# Fitting a nanobody to a methionine-rich face of a STAS domain

A protein surface that mixes flexible hydrophobic side chains with charged ones poses two problems at once: a binder must cover the nonpolar atoms closely while leaving the charges with partners or with access to water. The target here, a STAS domain-containing protein from Bacillota, presented such a surface, a helical face on which methionines and a leucine lay beside an arginine and a glutamate.

Target sequence: MMKINVCNLDRFFQVVNSCEHPVKLVVSETSAEDLRGNVFVQNLLKDMQDGFTELNIETENSVDAMSLLRFMMEDGKNPEGCKDASLVTAA

Starting nanobody sequence: QVQLQESGGGLVQAGGSLRLSCAASGNSISNFFVGWYRQAPGKEREFVAGIFEDETDYADSVKGRFTISRDNAKNTVYLQMNSLKPEDTAVYYCAAYDSEEGGPYWGQGTQVTVSS

In silico complex, binder last:
């Protein structure tokens, strides 16, 4: 189970789509949805993005997990998609 | 929460070997992705090698020459660099990402210089 804060969702989903096993977005304790090839959910997340997007991700394979974690180390190199979000309205 | 300190850099002749160490303090890194990155003057920082659990990965330019390893008892990750070439000259950075709480964490870097 990984908590990740993604800047470049396009690149993230490219890595996700290349994984050999399910890469599940965890929505609740009982609800998780495989993101691989899920164009509808992927596009929805990209359309809703306001700066970084926090995702809870579950993988069952260390190879896939390592690919995603390496992506996270490098995600800050995209200046276009990685502007900080404005302060949250609740503040 | 985690501090990373690189060591083991220096000047070495082409064909030689060096072993870099990345010692972690503040928290265990056994469940972290840990990677080595390098940056030559005027170039972007690039991936060299990574380790997560039992999985390792290497940049094509270093495969067969470099070996990443982990000693969880010492909370330390190593990069064994063999058959060094002048093109390996760079500042080498240790980097880590906590699979549970995120990151990134970066060390300060250690200089590796390979002379011909």
């Amino acid at each position: 189970m990984m908590k990740i804060n993604v800047c470049n969702l396009d690149r993230f989903f490219q890595v996700v789509n290349s994984c050999e096993h399910p890469v599940k977005l965890v929505v609740s304790e009982t609800s998780a949805e495989d993101l691989r090839g899920n164009v509808f959910v992927q596009n929805l997340l990209k359309d809703m993005q306001d700066g970084f997007t926090e995702l809870n991700i579950e993988t069952e394979n260390s190879v896939d997990a390592m690919s995603l974690l390496r992506f996270m180390m490098e995600d800050g190199k995209n200046p276009e998609g990685c502007k900080d979000a404005s302060l949250v309205t609740a503040a | 929460q985690v501090q990373l300190q690189e060591s083991g850099g220096g000047l070495v002749q082409a064909g030689g070997s060096l072993r870099l160490s990345c010692a972690a303090s503040g928290n265990s890194i056994s469940n972290f992705f840990v990677g080595w990155y390098r940056q030559a003057p005027g170039k972007e920082r690039e991936f060299v090698a990574g380790i997560f659990e039992d999985e390792t990965d290497y940049a094509d330019s270093v495969k067969g020459r470099f070996t990443i390893s982990r000693d969880n008892a010492k909370n330390t990750v190593y990069l064994q660099m063999n058959s060094l070439k002048p093109e390996d000259t760079a500042v080498y950075y240790c980097a880590a990402y906590d699979s549970e709480e995120g990151g990134p964490y970066w060390g300060q870097g250690t200089q590796v210089t390979v002379s011909s």

Residues are numbered sequentially along each chain, without an antibody numbering scheme. All structures were computed, and each change in binding reflects how a structure prediction rated that variant's interface, with nothing measured experimentally.

In the starting model, binder F33 in CDR1 rested on target M66, L69, R70 and M73. In CDR2, F52 covered target A65, M66 and L69, and D57 formed a salt bridge with target R70. Y97 in CDR3 lay against target L69, M72 and M73. Each round altered the best design so far, called the incumbent, and was judged against it.

## 1. F33L and F52Y

Together, F33L and F52Y left the modelled interaction about as strong as before. Leucine at binder position 33 met the same four target residues as phenylalanine, and Y52 added target S62 to its neighbours, while framework W106 lost contact with target M73. The substitutions may each have been neutral or may have offset one another. The starting design remained the incumbent.

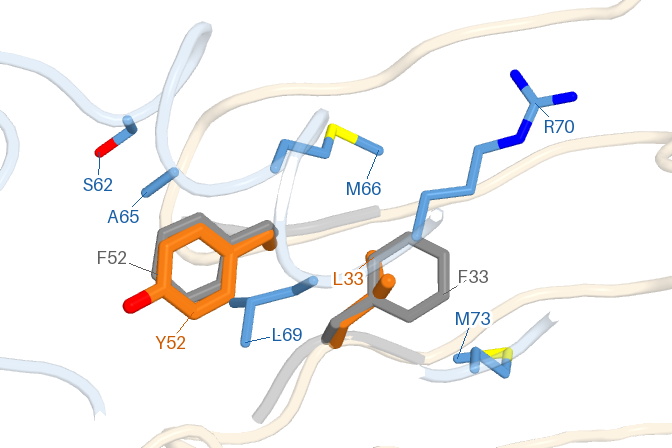
F33L and F52Y near target S62, A65, M66, L69, R70 and M73, with old side chains in gray, new ones in orange and target residues in blue. Each close-up shows one of several predicted models, with close polar atoms joined by dashes; the description keeps to bonds found in a majority of the models.

## 2. S99T

The CDR3 substitution S99T came out ahead in the prediction and was carried forward. Serine had touched only target L69. Threonine kept that contact, reached target M2 and formed a backbone-to-backbone hydrogen bond with target K3. Binder Y97 also gained contact with target I4 and a hydrogen bond to the backbone of N5, although binder A95 left target M73. Threonine's branched side chain favors an extended backbone, which may have helped align CDR3 with the target's N-terminal strand.

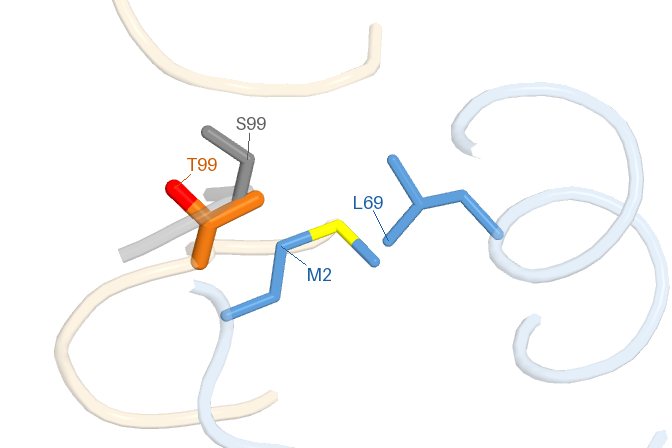
S99T beside target M2 and L69.

## 3. G50F

With G50F in CDR2, the modelled interaction became much weaker, and the substitution was discarded. Glycine had only grazed target M66, whereas phenylalanine lay against target R70. Binder D57 lost its contact with M66, and the hydrogen bond from binder Y97 shifted from target N5 to K3. The ring probably crowded a closely fitted region.

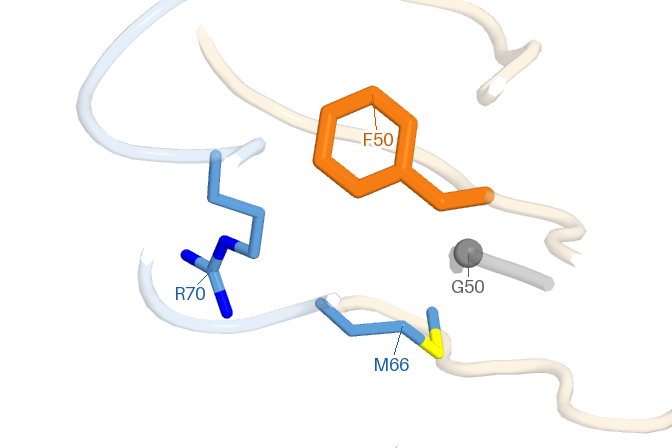
G50F with target M66 and R70.

## 4. F52Y

On its own, F52Y strengthened the modelled interaction, giving a new incumbent. In the preceding incumbent, binder F52 had touched target S62, A65 and L69; tyrosine retained these and added M66. A hydroxyl-bearing ring plausibly suited this boundary between polar and nonpolar surface. F33L might have masked the benefit in round 1, but that variant also lacked T99, so the comparison was inconclusive.

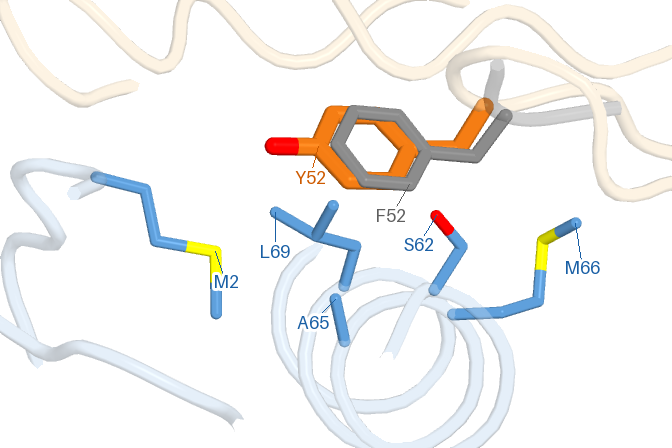
F52Y among target M2, S62, A65, M66 and L69.

## 5. Y97W

Y97W in CDR3 was expected to reduce affinity and was not kept. Tyrosine had spanned helix and strand, touching target I4, L69, M72 and M73 and hydrogen bonding to the backbone of N5. Tryptophan made more contact with the strand, but lost L69 and bonded to the backbone of K3 instead. The larger ring seemed less well shaped to bridge the two elements.

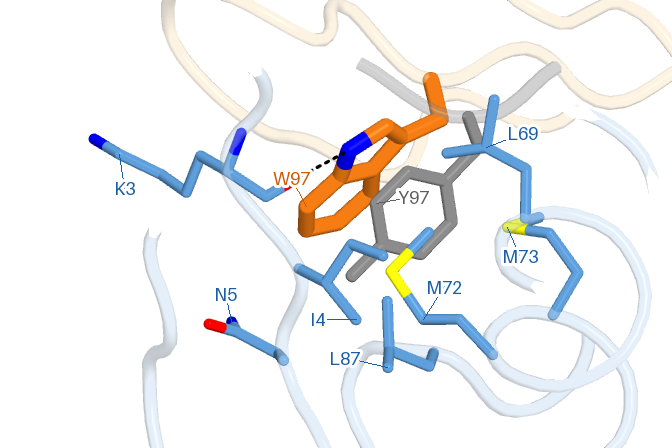
Y97W with target K3, I4, N5, L69, M72 and M73.

## 6. G102S

The variant carrying G102S fell far behind the incumbent in the prediction. This CDR3 glycine had lain just within reach of target K3, I4 and N5, and serine made firmer contact with K3 and I4. The contacts alone did not explain the loss. The loop may have needed a backbone conformation, or a closeness to the strand, that glycine most easily allows.

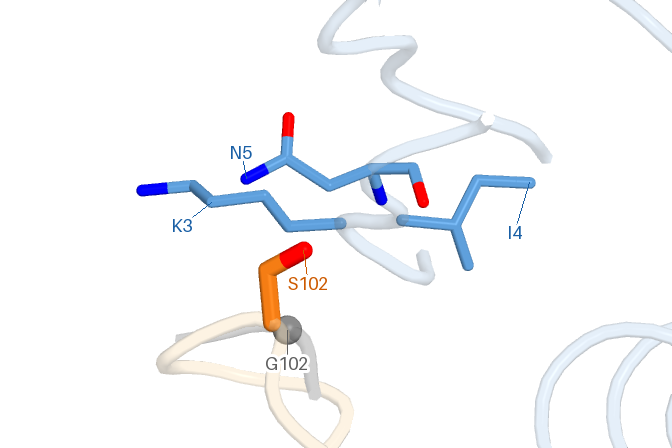
G102S next to target K3, I4 and N5.

## 7. I51W and E55R

The paired CDR2 substitutions I51W and E55R were expected to enhance affinity, and both joined Y52 and T99 in the incumbent. Tryptophan, like isoleucine, scarcely reached target M66, and arginine lay on target S62, V63 and M66 as glutamate had. The differences appeared elsewhere: binder D54 gained a hydrogen bond to target S62 and the backbone of binder G102 gained one to target N5, while binder Y52 lost S62 and M66. Replacing a negative charge in an acidic loop may have eased internal repulsion, but the contributions of the two substitutions could not be separated.

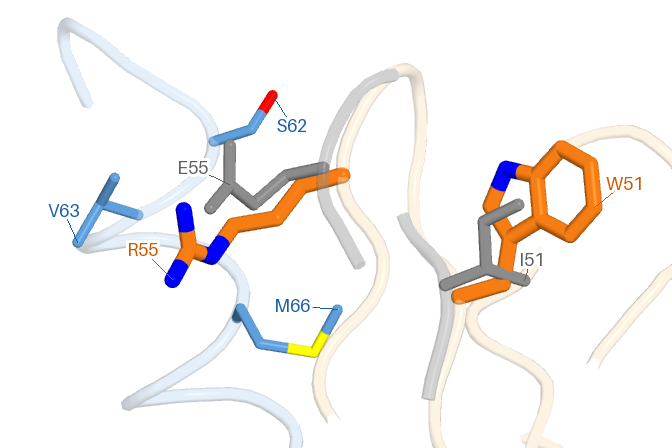
E55R and I51W with target S62, V63 and M66.

## 8. Y97M

Y97M made the modelled interaction far weaker and was set aside. Methionine preserved the helical contacts with target L69, M72 and M73, but lost I4 and the hydrogen bond to N5. The backbones of binder E101 and G102 also lost their bonds to N5, and binder E53 its bond to target S62. Hydrophobic contact with the helix was apparently insufficient without tyrosine's link to the strand.

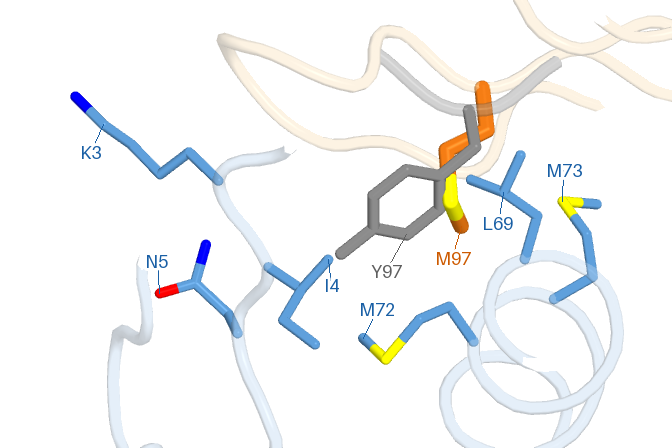
Y97M alongside target K3, I4, N5, L69, M72 and M73.

## 9. G102D and Y105W

Combining G102D and Y105W in CDR3 sharply reduced the expected affinity, so the incumbent stood. Aspartate lost the backbone hydrogen bond that glycine had made to target N5. Binder Y105 had only brushed target M73, and neither new residue held a consistent contact. Binder Y97 also lost its bond to N5, and a new backbone bond from framework R45 to target K77 did not compensate. Round 6 made the loss of glycine a plausible cause, although Y105W was never tested alone.

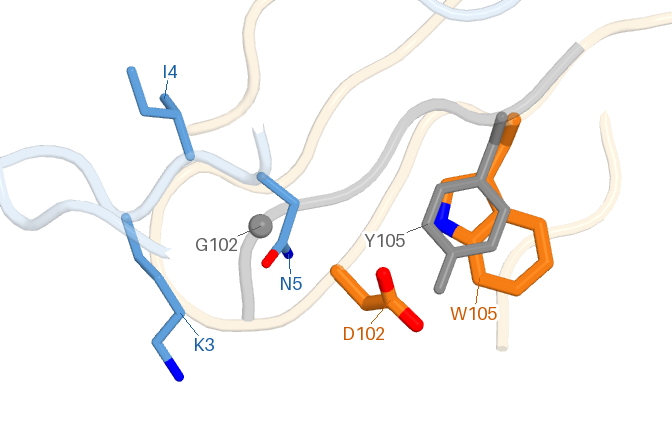
G102D and Y105W, shown with target K3, I4 and N5.

## 10. Y52D

The prediction placed Y52D far behind the incumbent. The CDR2 tyrosine had covered target A65 and L69, whereas aspartate reached only L69. Binder E53 and D54 both lost their hydrogen bonds to target S62, and binder F33 lost target R70. A short carboxylate is costly to remove from water and was probably a poor cover for this nonpolar patch.

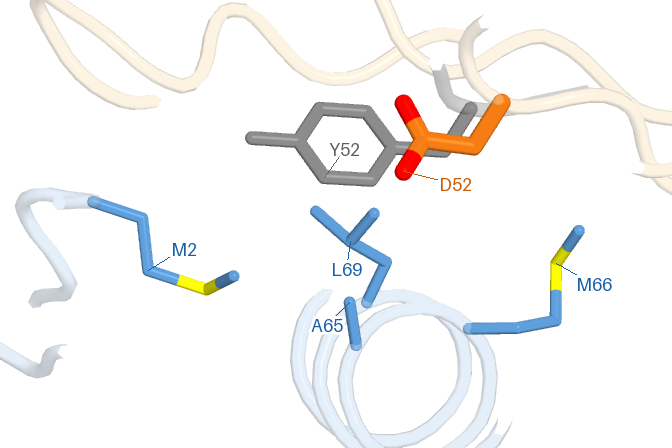
Y52D near target M2, A65, M66 and L69.

## 11. E53L and Y97L

When E53L and Y97L were introduced together, the modelled interaction weakened greatly, and neither was retained. In CDR2, L53 could not replace glutamate's hydrogen bond to target S62 and found no stable partner. In CDR3, L97 kept target M72 and M73 but lost I4, L69 and the bond to N5. As with Y97M, binder E101 and G102 released N5, suggesting a shared cause, though E53L may also have contributed.

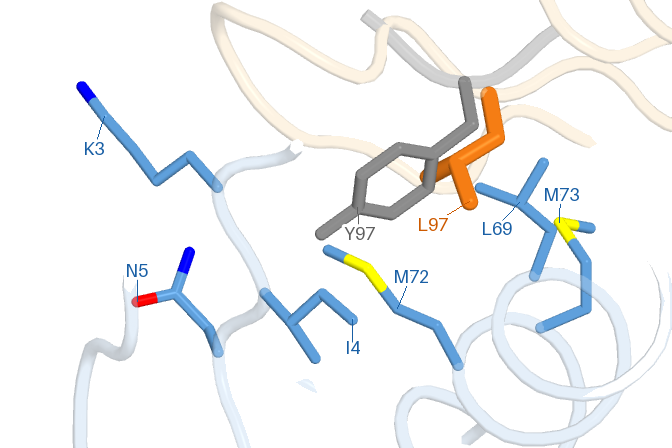
Y97L with target K3, I4, N5, L69, M72 and M73.

## 12. R55E and T99S

R55E and T99S, which restored two starting residues, came out far behind in the prediction and were dropped. Binder E55 kept target S62 and V63 but lost M66. Binder S99 kept target M2 and the backbone bond to K3 but lost L69, and binder E101 and G102 no longer bonded to target N5. The result agreed with the advantage of threonine in round 2, without establishing how much arginine mattered.

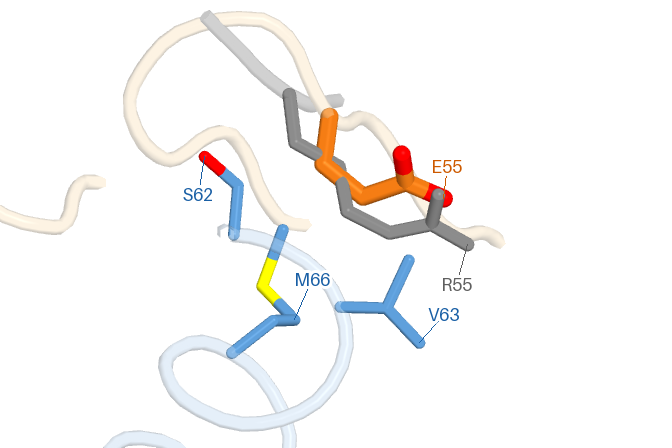
R55E beside target S62, V63 and M66.

## 13. F33V

F33V in CDR1 was expected to reduce affinity severely, leaving the incumbent unchanged. Phenylalanine had reached across target M66, L69, R70 and M73. The valine variant could not be placed reliably on the target, so its contacts were unknown. Valine was perhaps too short to span a patch that the longer leucine had still covered in round 1.

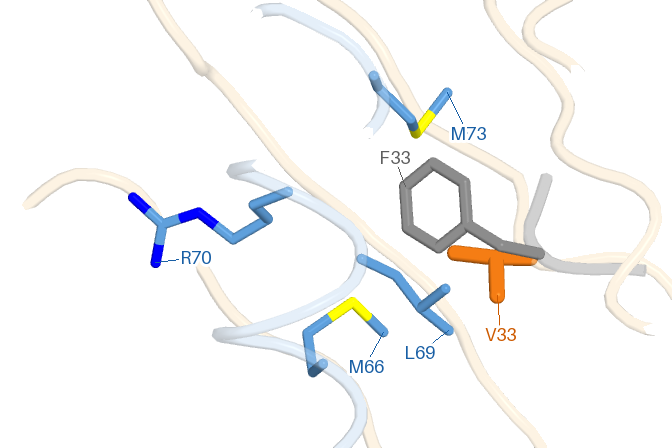
F33V with target M66, L69, R70 and M73.

## 14. G50E

A weaker modelled interaction followed from G50E, which was not adopted. Where glycine had hardly met the target, glutamate lay against target R70 and formed a salt bridge with it. However, binder F33 lost R70, binder D57 lost target M66, and binder E101 lost its backbone bond to target N5. Since D57 already paired with R70, a second acidic partner may have offered too little to repay the disturbance.

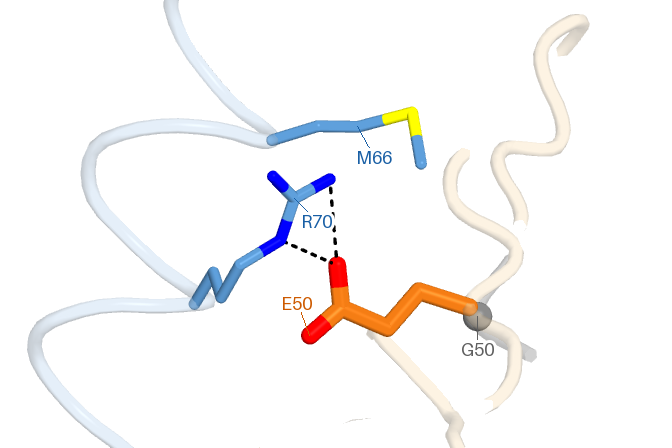
G50E near target M66 and R70.

## 15. Y52A

With Y52A, the design trailed far behind the incumbent in the prediction. In place of tyrosine's contacts with target A65 and L69, alanine only skimmed M66 and L69. Binder T99 also lost L69, and binder E53 lost its bond to target S62. Because alanine is uncharged, this result suggested that removing the ring was itself damaging, whatever the charge had added in round 10.

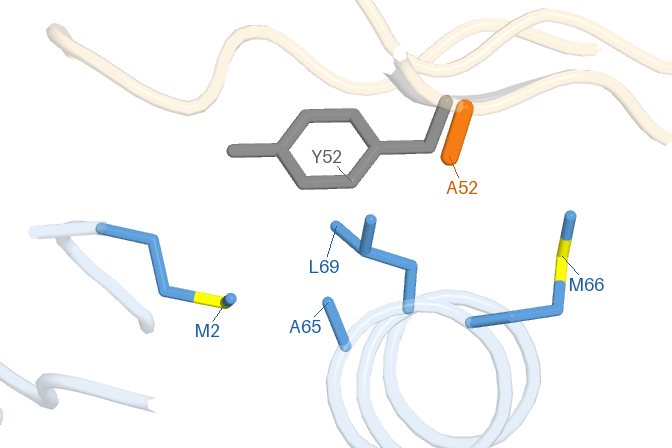
Y52A among target M2, A65, M66 and L69.

## 16. Y52D and G102A

Y52D together with G102A greatly weakened the modelled interaction, and the pair was rejected. The incumbent had used Y52 to cover target A65 and L69 and the G102 backbone to bond to target N5. No dependable arrangement of the variant complex emerged for comparison. Y52D had already been strongly unfavorable alone, so the effect of G102A remained unresolved.

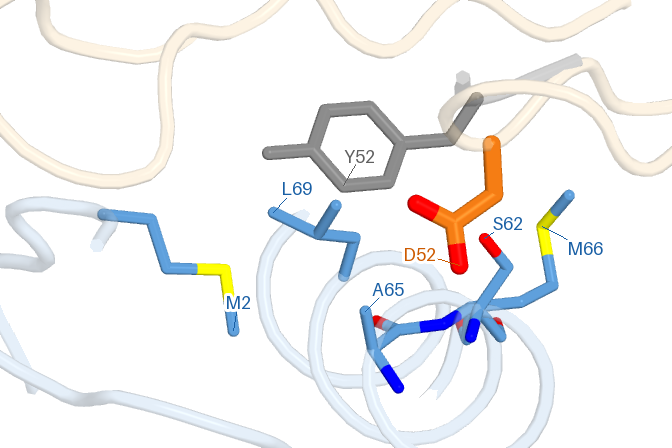
Y52D, with the variant laid onto the earlier design's pose, near target M2, S62, A65, M66 and L69.

## 17. G50Q

G50Q came out behind in the prediction and was not carried forward. Glutamine touched target M66 and R70, where glycine had made almost no contact. Meanwhile, binder F33 and D57 both lost M66, and D57 lost its salt bridge to R70. Like phenylalanine and glutamate at this position, glutamine appeared to gain contacts at its neighbours' expense.

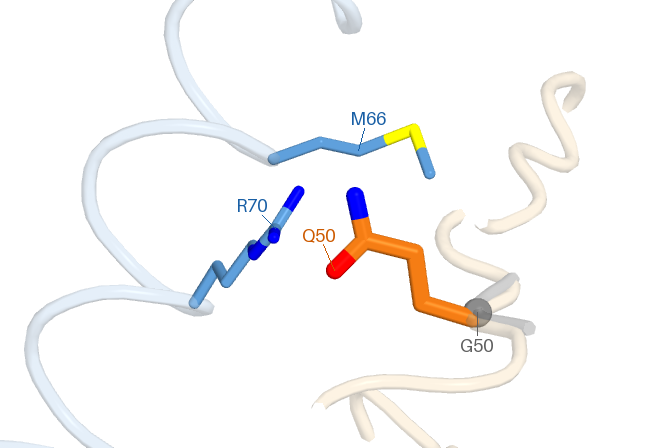
G50Q beside target M66 and R70.

## The resulting design and the preferences of the site

The best design was the incumbent from round 7, carrying I51W, F52Y, E55R and S99T. It came out far ahead of the starting nanobody in the prediction, with a confidently modelled interface.

Final sequence: QVQLQESGGGLVQAGGSLRLSCAASGNSISNFFVGWYRQAPGKEREFVAGWYEDRTDYADSVKGRFTISRDNAKNTVYLQMNSLKPEDTAVYYCAAYDTEEGGPYWGQGTQVTVSS

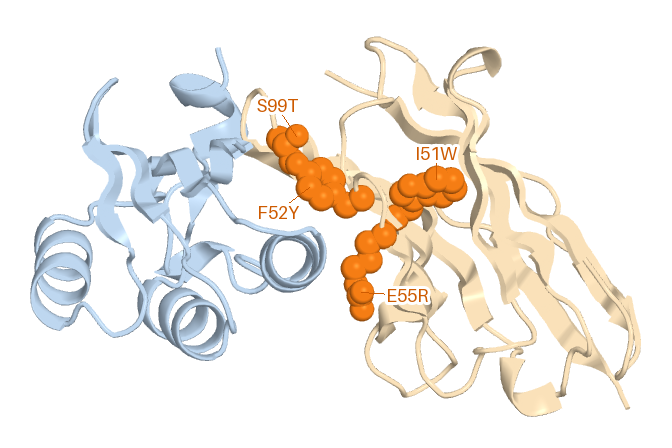
The whole final complex, with the target in pale blue, the binder in pale orange and the side chains that differ from the start as orange spheres.

On the target's helical face, the predictions favored broad hydrophobic side chains: binder F33 across target M66, L69, R70 and M73, and binder Y52 over target A65 and L69. Binder Y37, P104 and W106 also met target M73, and binder F47 and D57 engaged target R70, although these positions were never varied. At the polar edge, binder E53 and D54 hydrogen bonded to target S62, while W51 and R55 were favored as a pair.

Along the target's N-terminal strand, the predictions favored a closely fitted CDR3, with tyrosine at 97 to bridge helix and strand, threonine at 99 to touch target M2 and L69 while bonding to K3, and glycine at 102 beside target N5. They argued against small or acidic residues at binder position 52, valine at 33, aliphatic residues or tryptophan at 97, and added side chains at 50 or 102, where even new contacts came with weaker predicted binding.